The target is a protein adenylyltransferase, or possibly one domain of it: MRREEALRKLRESRKELKKFGVKRIGIFGSIVRNEAKEDSDVDIFVEFEPGKATFKNVAGLVDFLESLFGREVDLLTPAGIESIRLKHVKEEIRKEIQYA

The starting nanobody, numbered sequentially along its chain: EVQLVESGGGLVQPGRSLTLSCAASGFTVSSRAMGWYRQAPGKQRELVAAIRKSLELEIDSVRGRFTISRDNAKNSIYLQMNSLRPEDTALYYCARSSSRSLFMENPSYWGQGTQVTVSS

The predicted pose of the binder on its target:
Amino acid sequence: MRREEALRKLRESRKELKKFGVKRIGIFGSIVRNEAKEDSDVDIFVEFEPGKATFKNVAGLVDFLESLFGREVDLLTPAGIESIRLKHVKEEIRKEIQYA
Amino acid sequence: EVQLVESGGGLVQPGRSLTLSCAASGFTVSSRAMGWYRQAPGKQRELVAAIRKSLELEIDSVRGRFTISRDNAKNSIYLQMNSLRPEDTALYYCARSSSRSLFMENPSYWGQGTQVTVSS
């Protein structure tokens, strides 16, 4: 899947994304660098509205996005970025995120 | 064959910490959604924390106190439990989800459980 297609699908899904409590969403990783293989996960960065990062919303969001993209997704949150031990990996992800 | 073996439970005073460990065999811990569940006496089992790929979540009642983590080299997941309270007393289970996104469903595989008792 190409970067532009993934961003388009996310933009077209704004109403559904809001139902899961999504404040802001973007892509990063191999899809952004155009290095994704046909079966690569789609790396998704998501910020939820306060109090909305519930197991129900997160599980529903993963199911929705995997159906939308036709492949596995890997979700990362701001807390997940902060927990990354390797500083250079953390900074690379922050620079790379492309928001829908 | 899939096996999950919990350890690290015990009797501790309120305010103290414990680390639970779950050693997995028969699969790679990074390949599936995994979680910690707990069951207090007379209550239903509840999901406490889950880990899937890069995502780590804890339920609201333990957020800020409990942290789930994974060590791929040891093929294990952990639950760091800080600032323990009497209401955290329960049998804690390591579990592997049958679905990569449905932590609210019953997992397919369970450990034997490890008892955590928080009492003065």
């Amino acid at each position: 899947m190409r970067r532009e297609e993934a961003l388009r699908k996310l933009r077209e899904s704004r109403k559904e994304l809001k139902k899961f409590g999504v404040k802001r969403i973007g892509i990063f990783g191999s899809i952004v660098r155009n290095e994704a293989k046909e079966d690569s996960d789609v790396d998704i960065f998501v910020e939820f509205e306060p109090g909305k990062a519930t197991f129900k919303n997160v599980a529903g969001l993963v199911d929705f996005l995997e159906s939308l993209f036709g492949r596995e997704v890997d979700l990362l949150t701001p807390a997940g970025i902060e927990s990354i031990r390797l500083k250079h990996v953390k900074e690379e992800i922050r620079k790379e995120i492309q928001y829908a | 064959e899939v096996q999950l073996v919990e350890s690290g439970g015990g009797l501790v005073q309120p305010g103290r910490s414990l680390t639970l460990s779950c050693a997995a065999s028969g699969f790679t811990v990074s390949s599936r959604a995994m979680g910690w569940y707990r069951q207090a006496p007379g209550k239903q089992r509840e999901l406490v924390a889950a880990i899937r790929k890069s995502l780590e979540l804890e339920i609201d009642s333990v957020r800020g106190r409990f942290t789930i983590s994974r060590d791929n080299a040891k093929n294990s997941i952990y639950l760091q439990m800080n600032s323990l309270r009497p209401e955290d007393t329960a049998l804690y289970y390591c579990a592997r989800s049958s679905s990569r996104s449905l932590f609210m469903e019953n997992p397919s595989y369970w450990g034997q459980g490890t008892q955590v008792t928080v009492s003065s």

Every structure and outcome here is a computed prediction, and no binding has been measured.

Problem: In the nanobody's CDR2 loop, Arg52 forms a salt bridge with target Glu66 and a hydrogen bond to the backbone of target Val73, while Ile59 rests against target Phe55. How do Arg52Ser and Ile59Pro affect the bound state?

Solution: It is predicted to be greatly destabilised, with no reliable placement on the target. Serine cannot replace the salt bridge, and proline may distort the backbone, so either could be responsible. The starting design stays.

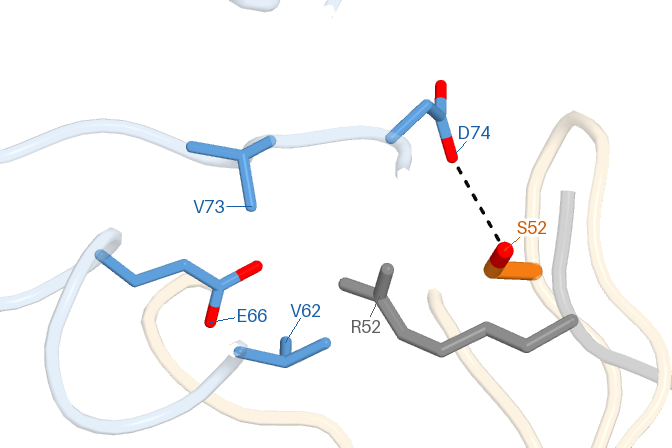
Arg52Ser, with the old side chain in gray, the new one in orange, and target Val62, Glu66, Val73 and Asp74 in blue. Dashes in these pictures mark polar contacts in a single prediction; some don't hold up in repeat predictions, and the text doesn't count them.

Problem: Neither Glu56 in CDR2 nor Ser98 in CDR3 keeps a lasting contact with the target. Are Glu56Ala and Ser98Asp tolerated without loss of affinity?

Solution: Yes, and predicted affinity even improves greatly, so both mutations are carried forward. The new residues also lack persistent contacts, although framework Arg63 gains a hydrogen bond to the backbone of target Ala53. The contacts do not readily explain so large a gain, which may be indirect.

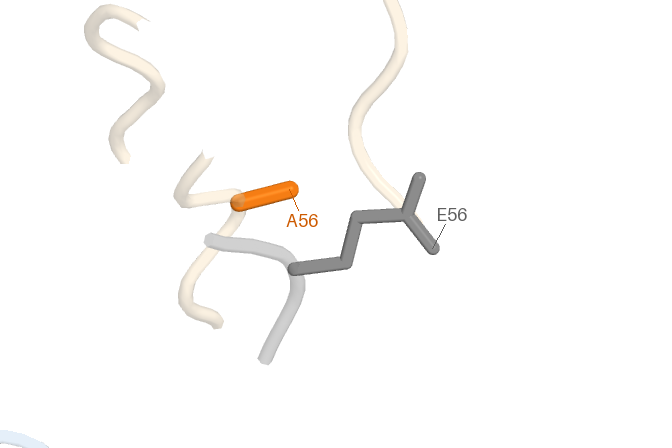
Glu56Ala, with no target residue near enough to draw.

Problem: Binder Ser54 hydrogen-bonds to target Asp74 through both backbone and side chain, and its neighbour Leu55 touches target Val58. Is binding gained or reduced with Ser54Tyr and Leu55Val?

Solution: Predicted binding is reduced relative to the best design so far, and the mutant is dropped. Tyrosine lies against target Asp74 without the hydrogen bonds, and valine meets target Val62 instead of Val58. Depriving a carboxylate of polar partners is a plausible cost, as is shortening the leucine.

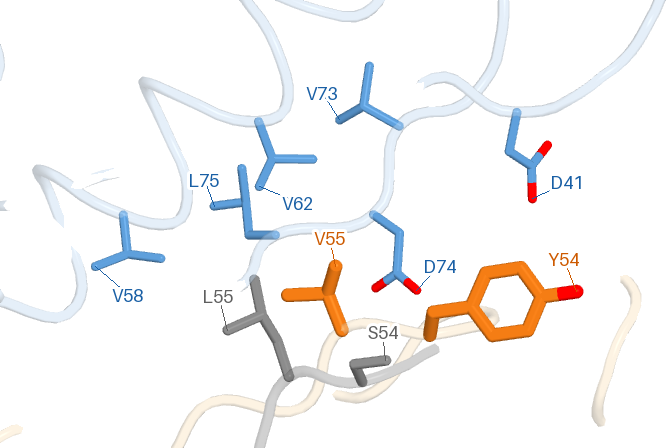
Ser54Tyr and Leu55Val near target Val58, Val62 and Asp74.

Problem: Binder Leu55 touches target Val58, while binder Leu57 covers Phe55, Val58 and Ala59 on the same target helix. What do Leu55Phe and Leu57Ile do to the bound state?

Solution: The modelled complex is destabilised, so both leucines stay. The new ring reaches target Leu75 as well as Val58, but isoleucine misses target Ala59, and binder Ser54 loses its side-chain hydrogen bond to target Asp74. Both replacements are hydrophobic, which suggests that shape matters too.

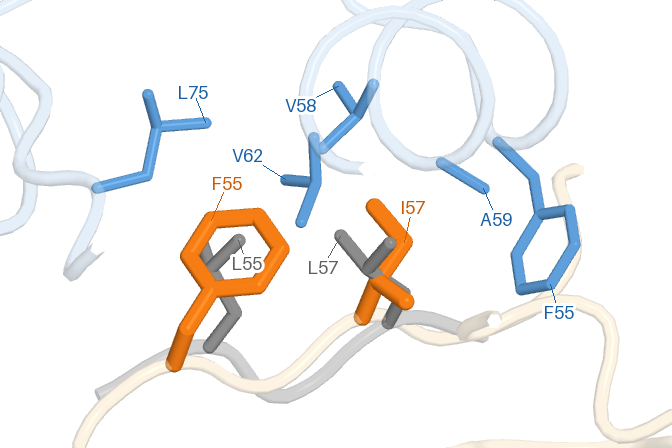
Leu55Phe and Leu57Ile beside target Phe55, Val58, Ala59 and Leu75.

Problem: In CDR3, Phe103 spreads over target Phe55, Lys56, Ala59 and Gly60, whereas Met104 has no regular partner on the target. Are Phe103Asn and Met104Phe tolerated without loss of affinity?

Solution: Yes, predicted affinity is about unchanged, though the pair is not adopted. Asparagine only brushes target Ala59, and the new phenylalanine makes no lasting contact. The contacts leave it unclear why giving up so much packing costs so little.

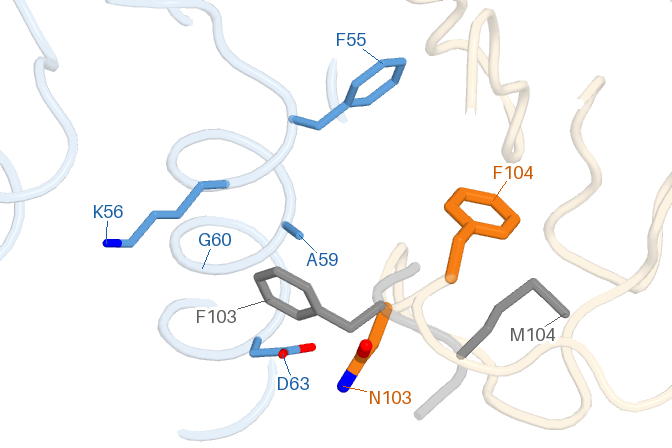
Phe103Asn and Met104Phe with target Phe55, Lys56, Ala59 and Gly60.

Problem: Binder Leu57 sits on target Phe55, Val58 and Ala59, and binder Ile59 now only grazes that phenylalanine. Is binding gained or reduced with Leu57Tyr and Ile59Leu?

Solution: Sharply reduced in the prediction, so neither is kept. Tyrosine contacts target Thr54 and Phe55 and hydrogen-bonds to the latter's backbone, but leaves Val58 and Ala59. Binder Leu59 and Ala50 are both out of contact with target Phe55. The new hydrogen bond probably cannot repay the lost hydrophobic packing.

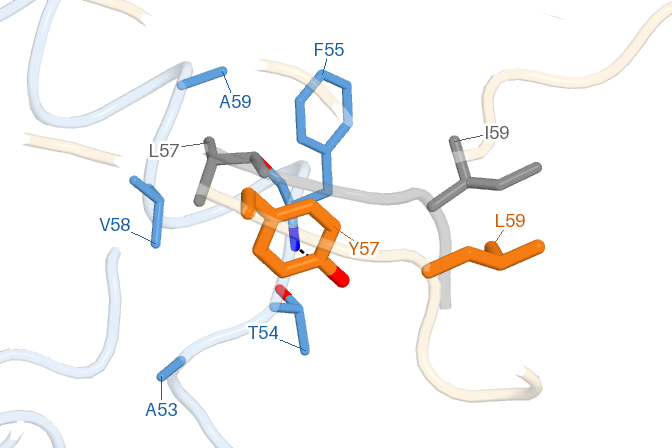
Leu57Tyr and Ile59Leu near target Thr54, Phe55, Val58 and Ala59.

Problem: Binder Leu57 faces the target helix, while Arg100 in CDR3 lies against target Glu72 and forms a salt bridge with it. How would you characterise the impact of Leu57Tyr and Arg100Asn on the bound state?

Solution: It is predicted to be destabilised, and the mutant is set aside. Tyrosine retains only target Phe55, asparagine hardly reaches target Glu72, and binder Arg63 loses its hydrogen bond to target Ala53. Tyrosine again looks a poor fit, though its effect is not isolated.

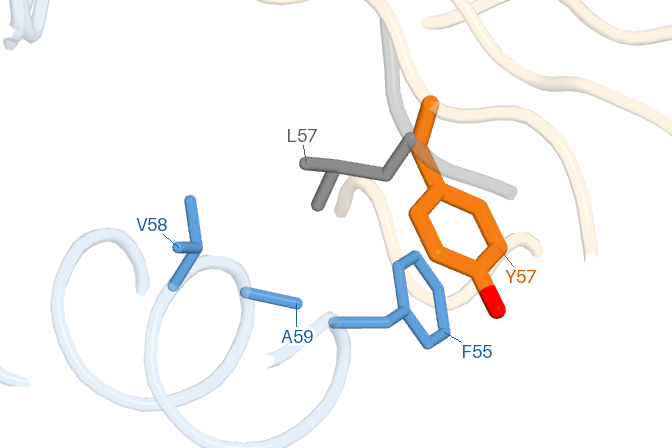
Leu57Tyr beside target Phe55, Val58 and Ala59.

Problem: Binder Leu55 leans on target Val58, and Ser101 in CDR3 hydrogen-bonds to target Asp63. Are Leu55Phe and Ser101Val tolerated without loss of affinity?

Solution: No, predicted affinity falls steeply, and the pair is rejected. No dependable bound arrangement emerges, so there are no new contacts to read. Valine has no hydroxyl to offer the aspartate, which makes it a reasonable suspect.

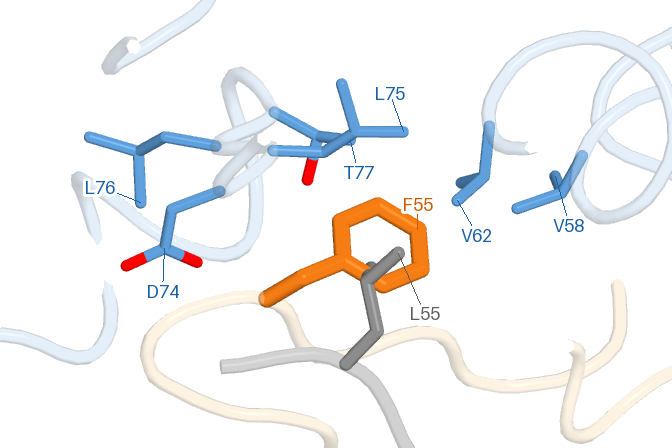
Leu55Phe among target Val58, Val62, Asp74 and Leu75.

Problem: In the best design so far, Arg52 forms salt bridges with target Glu66 and Glu72, and binder Phe103 covers target Phe55, Lys56, Ala59 and Gly60. Is binding gained or reduced with Arg52Tyr and Phe103Glu?

Solution: Computed binding is greatly reduced, and neither mutation stays. The nanobody's position becomes uncertain. Removing a positive charge while adding a negative one probably suits this acidic surface badly.

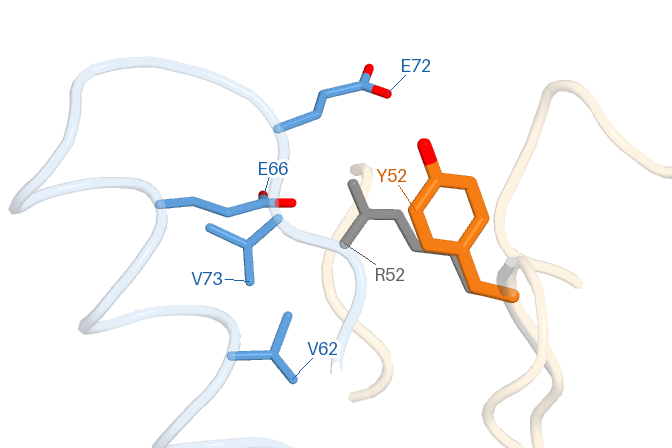
Arg52Tyr, laid onto the earlier design's pose, with target Val62, Glu66, Glu72 and Val73.

Problem: Binder Lys53 forms salt bridges with target Asp41 and Glu72 and touches Asp74, while binder Leu55 meets target Val58. How do Lys53Asn and Leu55Phe affect the bound state?

Solution: Its predicted stability is essentially unaltered, so the best design so far stands. Asparagine hydrogen-bonds to target Glu72, and the ring settles against target Val62, Val73, Asp74 and Leu75. Broader packing may offset the lost salt bridges, or those bridges may simply be worth little.

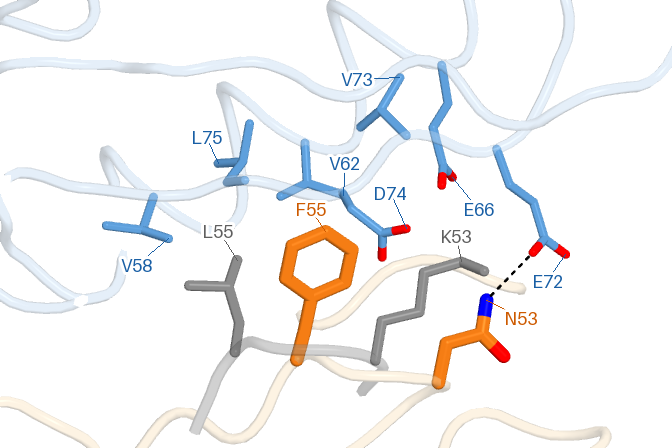
Lys53Asn and Leu55Phe near target Val62, Glu72, Val73, Asp74 and Leu75.

Problem: Binder Glu58 skims target Phe55, and Ser108 in CDR3 makes no consistent contact. Are Glu58Tyr and Ser108Ala tolerated without loss of affinity?

Solution: No, affinity is predicted to drop, and both are discarded. The mutated positions engage the target no more than before, but binder Ala50 loses target Phe55 and binder Arg63 loses its bond to target Ala53. A small shift in how the nanobody sits could be the cause.

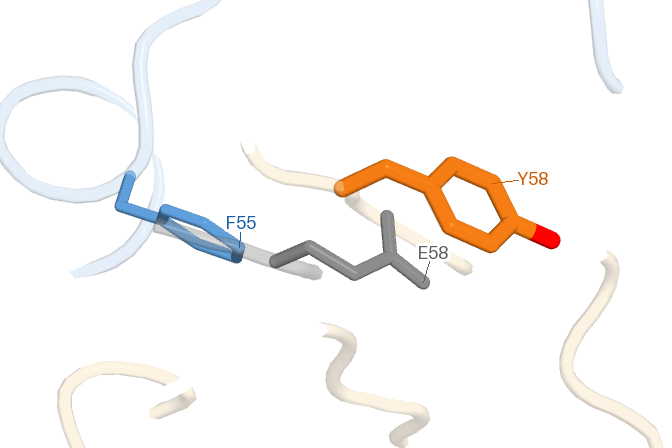
Glu58Tyr next to target Phe55.

Problem: Binder Lys53 pairs with target Asp41 and Glu72, and binder Ser54 hydrogen-bonds to target Asp74. Is binding gained or reduced with Lys53Gly and Ser54Arg?

Solution: Gained, according to the prediction, and this mutant becomes the best design so far. Glycine makes no lasting contact, but arginine forms salt bridges with target Asp43 and Asp74. Binder Leu55 moves from target Val58 to Val62 and Asp74, and binder Ile59 closes up on target Phe55. The positive charge may be better placed one residue along, with glycine perhaps letting the loop adjust.

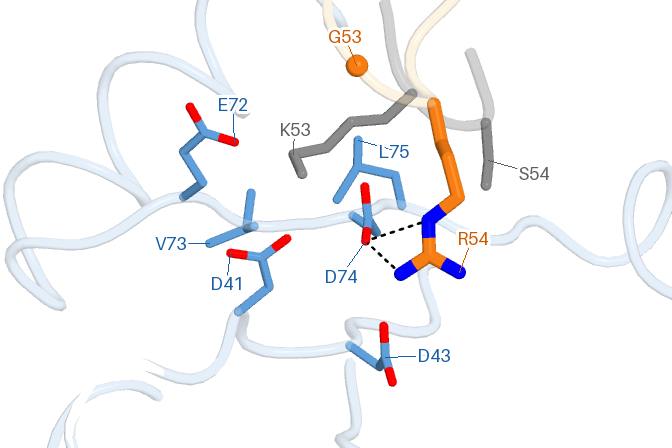
Lys53Gly and Ser54Arg with target Asp41, Asp43, Glu72 and Asp74.

Problem: Binder Leu55 now contacts target Val62, Asp74 and Leu75, while binder Leu57 still covers target Phe55, Val58 and Ala59. What is the impact of Leu55Met and Leu57Val on the bound state?

Solution: The computed complex is destabilised, so the leucines remain. Methionine keeps the old contacts and adds target Val73, but valine falls short of target Ala59. Isoleucine at this position misses the same residue, hinting that leucine's reach matters.

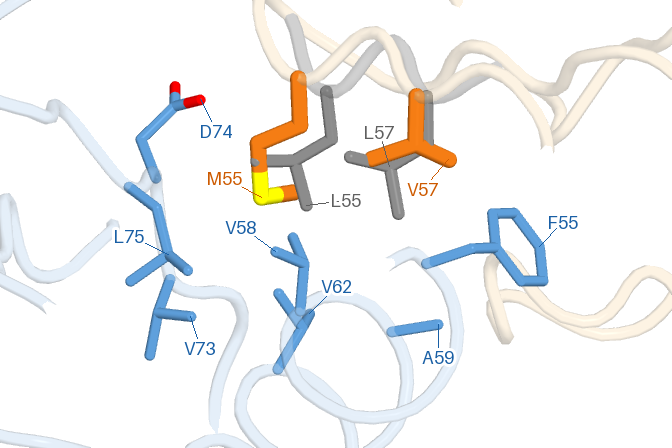
Leu55Met and Leu57Val among target Phe55, Val58, Ala59, Val62 and Val73.

Problem: Arg32 in CDR1 has no stable target contact, while binder Arg100 forms salt bridges with target Glu66 and Glu72. Are Arg32Tyr and Arg100His tolerated without loss of affinity?

Solution: Yes, and predicted affinity even improves, so both are kept. Tyrosine finds no regular partner, and histidine only brushes the glutamates, so the contacts do not explain the gain. One possibility is less crowding of positive charge near binder Arg52.

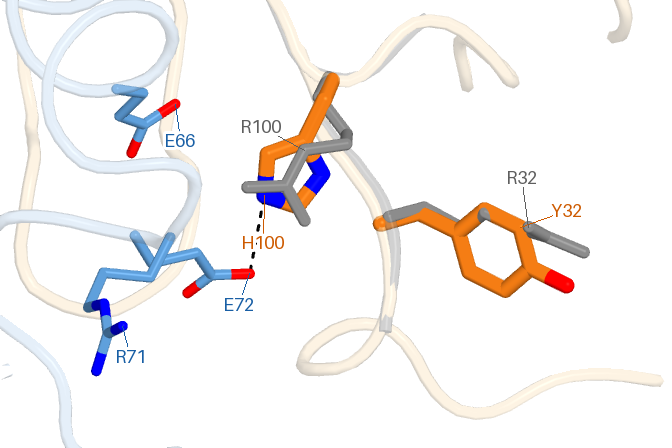
Arg32Tyr and Arg100His with target Glu66, Arg71 and Glu72.

Problem: Binder Leu57 and Ile59 both press on target Phe55, with the leucine also reaching target Val58 and Ala59. Is binding gained or reduced with Leu57Phe and Ile59Phe?

Solution: Predicted binding is heavily reduced, and the mutant is dropped. The nanobody cannot be placed with any certainty. Two aromatic rings are probably too bulky for a patch already served by smaller aliphatic side chains.

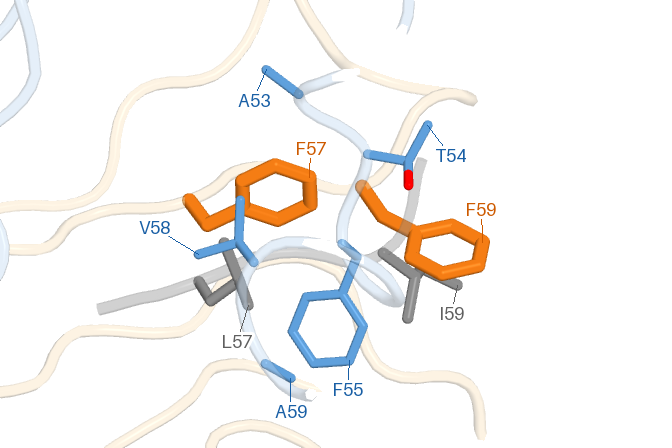
Leu57Phe and Ile59Phe near target Thr54, Phe55, Val58 and Ala59.

Problem: Binder Leu57 rests on target Phe55, Val58 and Ala59, and binder Ser101 hydrogen-bonds to target Asp63. How would you characterise the impact of Leu57Ile and Ser101Thr on the bound state?

Solution: It is predicted to be severely destabilised, and neither is retained. Conservative as the mutations look, they yield no trustworthy complex. Both introduce a branch next to the backbone, which may spoil a close fit even though threonine keeps a hydroxyl.

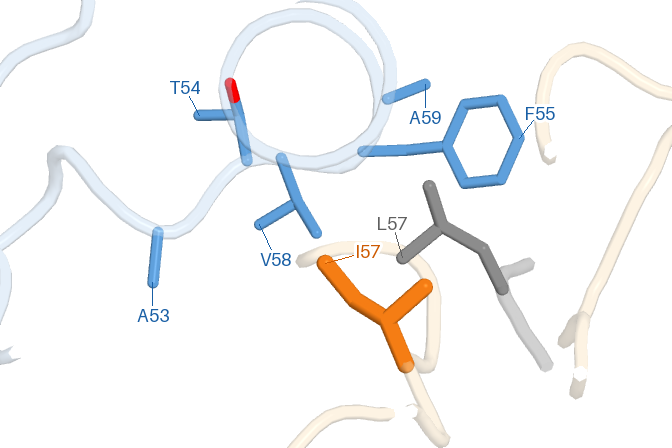
Leu57Ile beside target Phe55, Val58 and Ala59.

Problem: Binder Ser101 bonds to target Asp63, and its neighbour Leu102 lightly touches target Phe55, Ala59, Val62 and Asp63. Are Ser101Phe and Leu102Ile tolerated without loss of affinity?

Solution: No, the predicted loss is large, and the pair is rejected. Phenylalanine lies against target Asp63, while isoleucine touches target Ala59 and hydrogen-bonds to the aspartate through its backbone. Binder Leu55 also loses target Asp74 and Leu75. As with valine and threonine, a side chain larger than serine may not fit well at position 101.

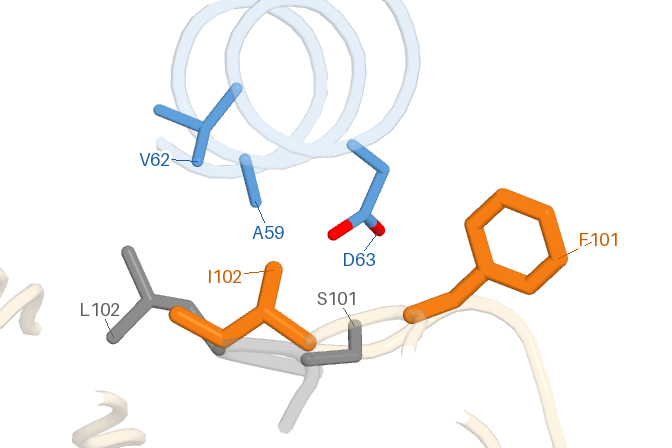
Ser101Phe and Leu102Ile with target Ala59, Val62 and Asp63.

The best design overall carries Arg32Tyr, Lys53Gly, Ser54Arg, Glu56Ala, Ser98Asp and Arg100His. It ranks far above the start, and its interface is predicted with confidence.

Its sequence is: EVQLVESGGGLVQPGRSLTLSCAASGFTVSSYAMGWYRQAPGKQRELVAAIRGRLALEIDSVRGRFTISRDNAKNSIYLQMNSLRPEDTALYYCARSDSHSLFMENPSYWGQGTQVTVSS

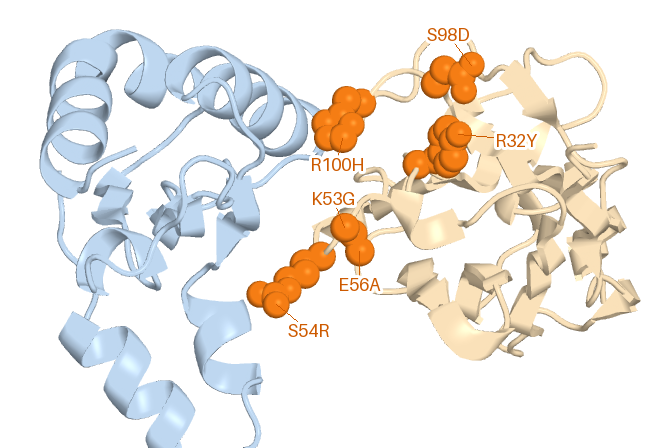
The whole final complex, with the target in pale blue, the binder in pale orange and side chains that differ from the start as orange spheres.

So what does this target want? Every mutant changes two residues, so preferences at single positions are inferences. The predictions favour aliphatic side chains on the target's hydrophobic patch: binder Leu57 over target Phe55, Val58 and Ala59, binder Leu47 and Ile59 against target Phe55, and binder Leu55 by target Val62 and Leu75. Binder Phe103 adds an aromatic cover to the helix, though one mutant does about as well without it.

Around that patch, they favour polar partners for the target's acids: binder Arg52 for target Glu66, the small hydroxyl of binder Ser101 for target Asp63, and binder Arg54, alongside Gly53, against target Asp74. Framework Asp60 and Arg63 hydrogen-bond to the target backbone at Phe55 and Ala53, respectively. Not every salt bridge is needed, since the best design does without those of Lys53 and Arg100. Positions with no lasting contact count too, as the favoured pairing of binder Ala56 and Asp98 shows.

The predictions disfavour aromatic or beta-branched residues at binder position 57, anything tried that is larger than serine at 101, and replacing Arg52 or Ile59. Every mutant containing one of those changes ranks below the design it comes from.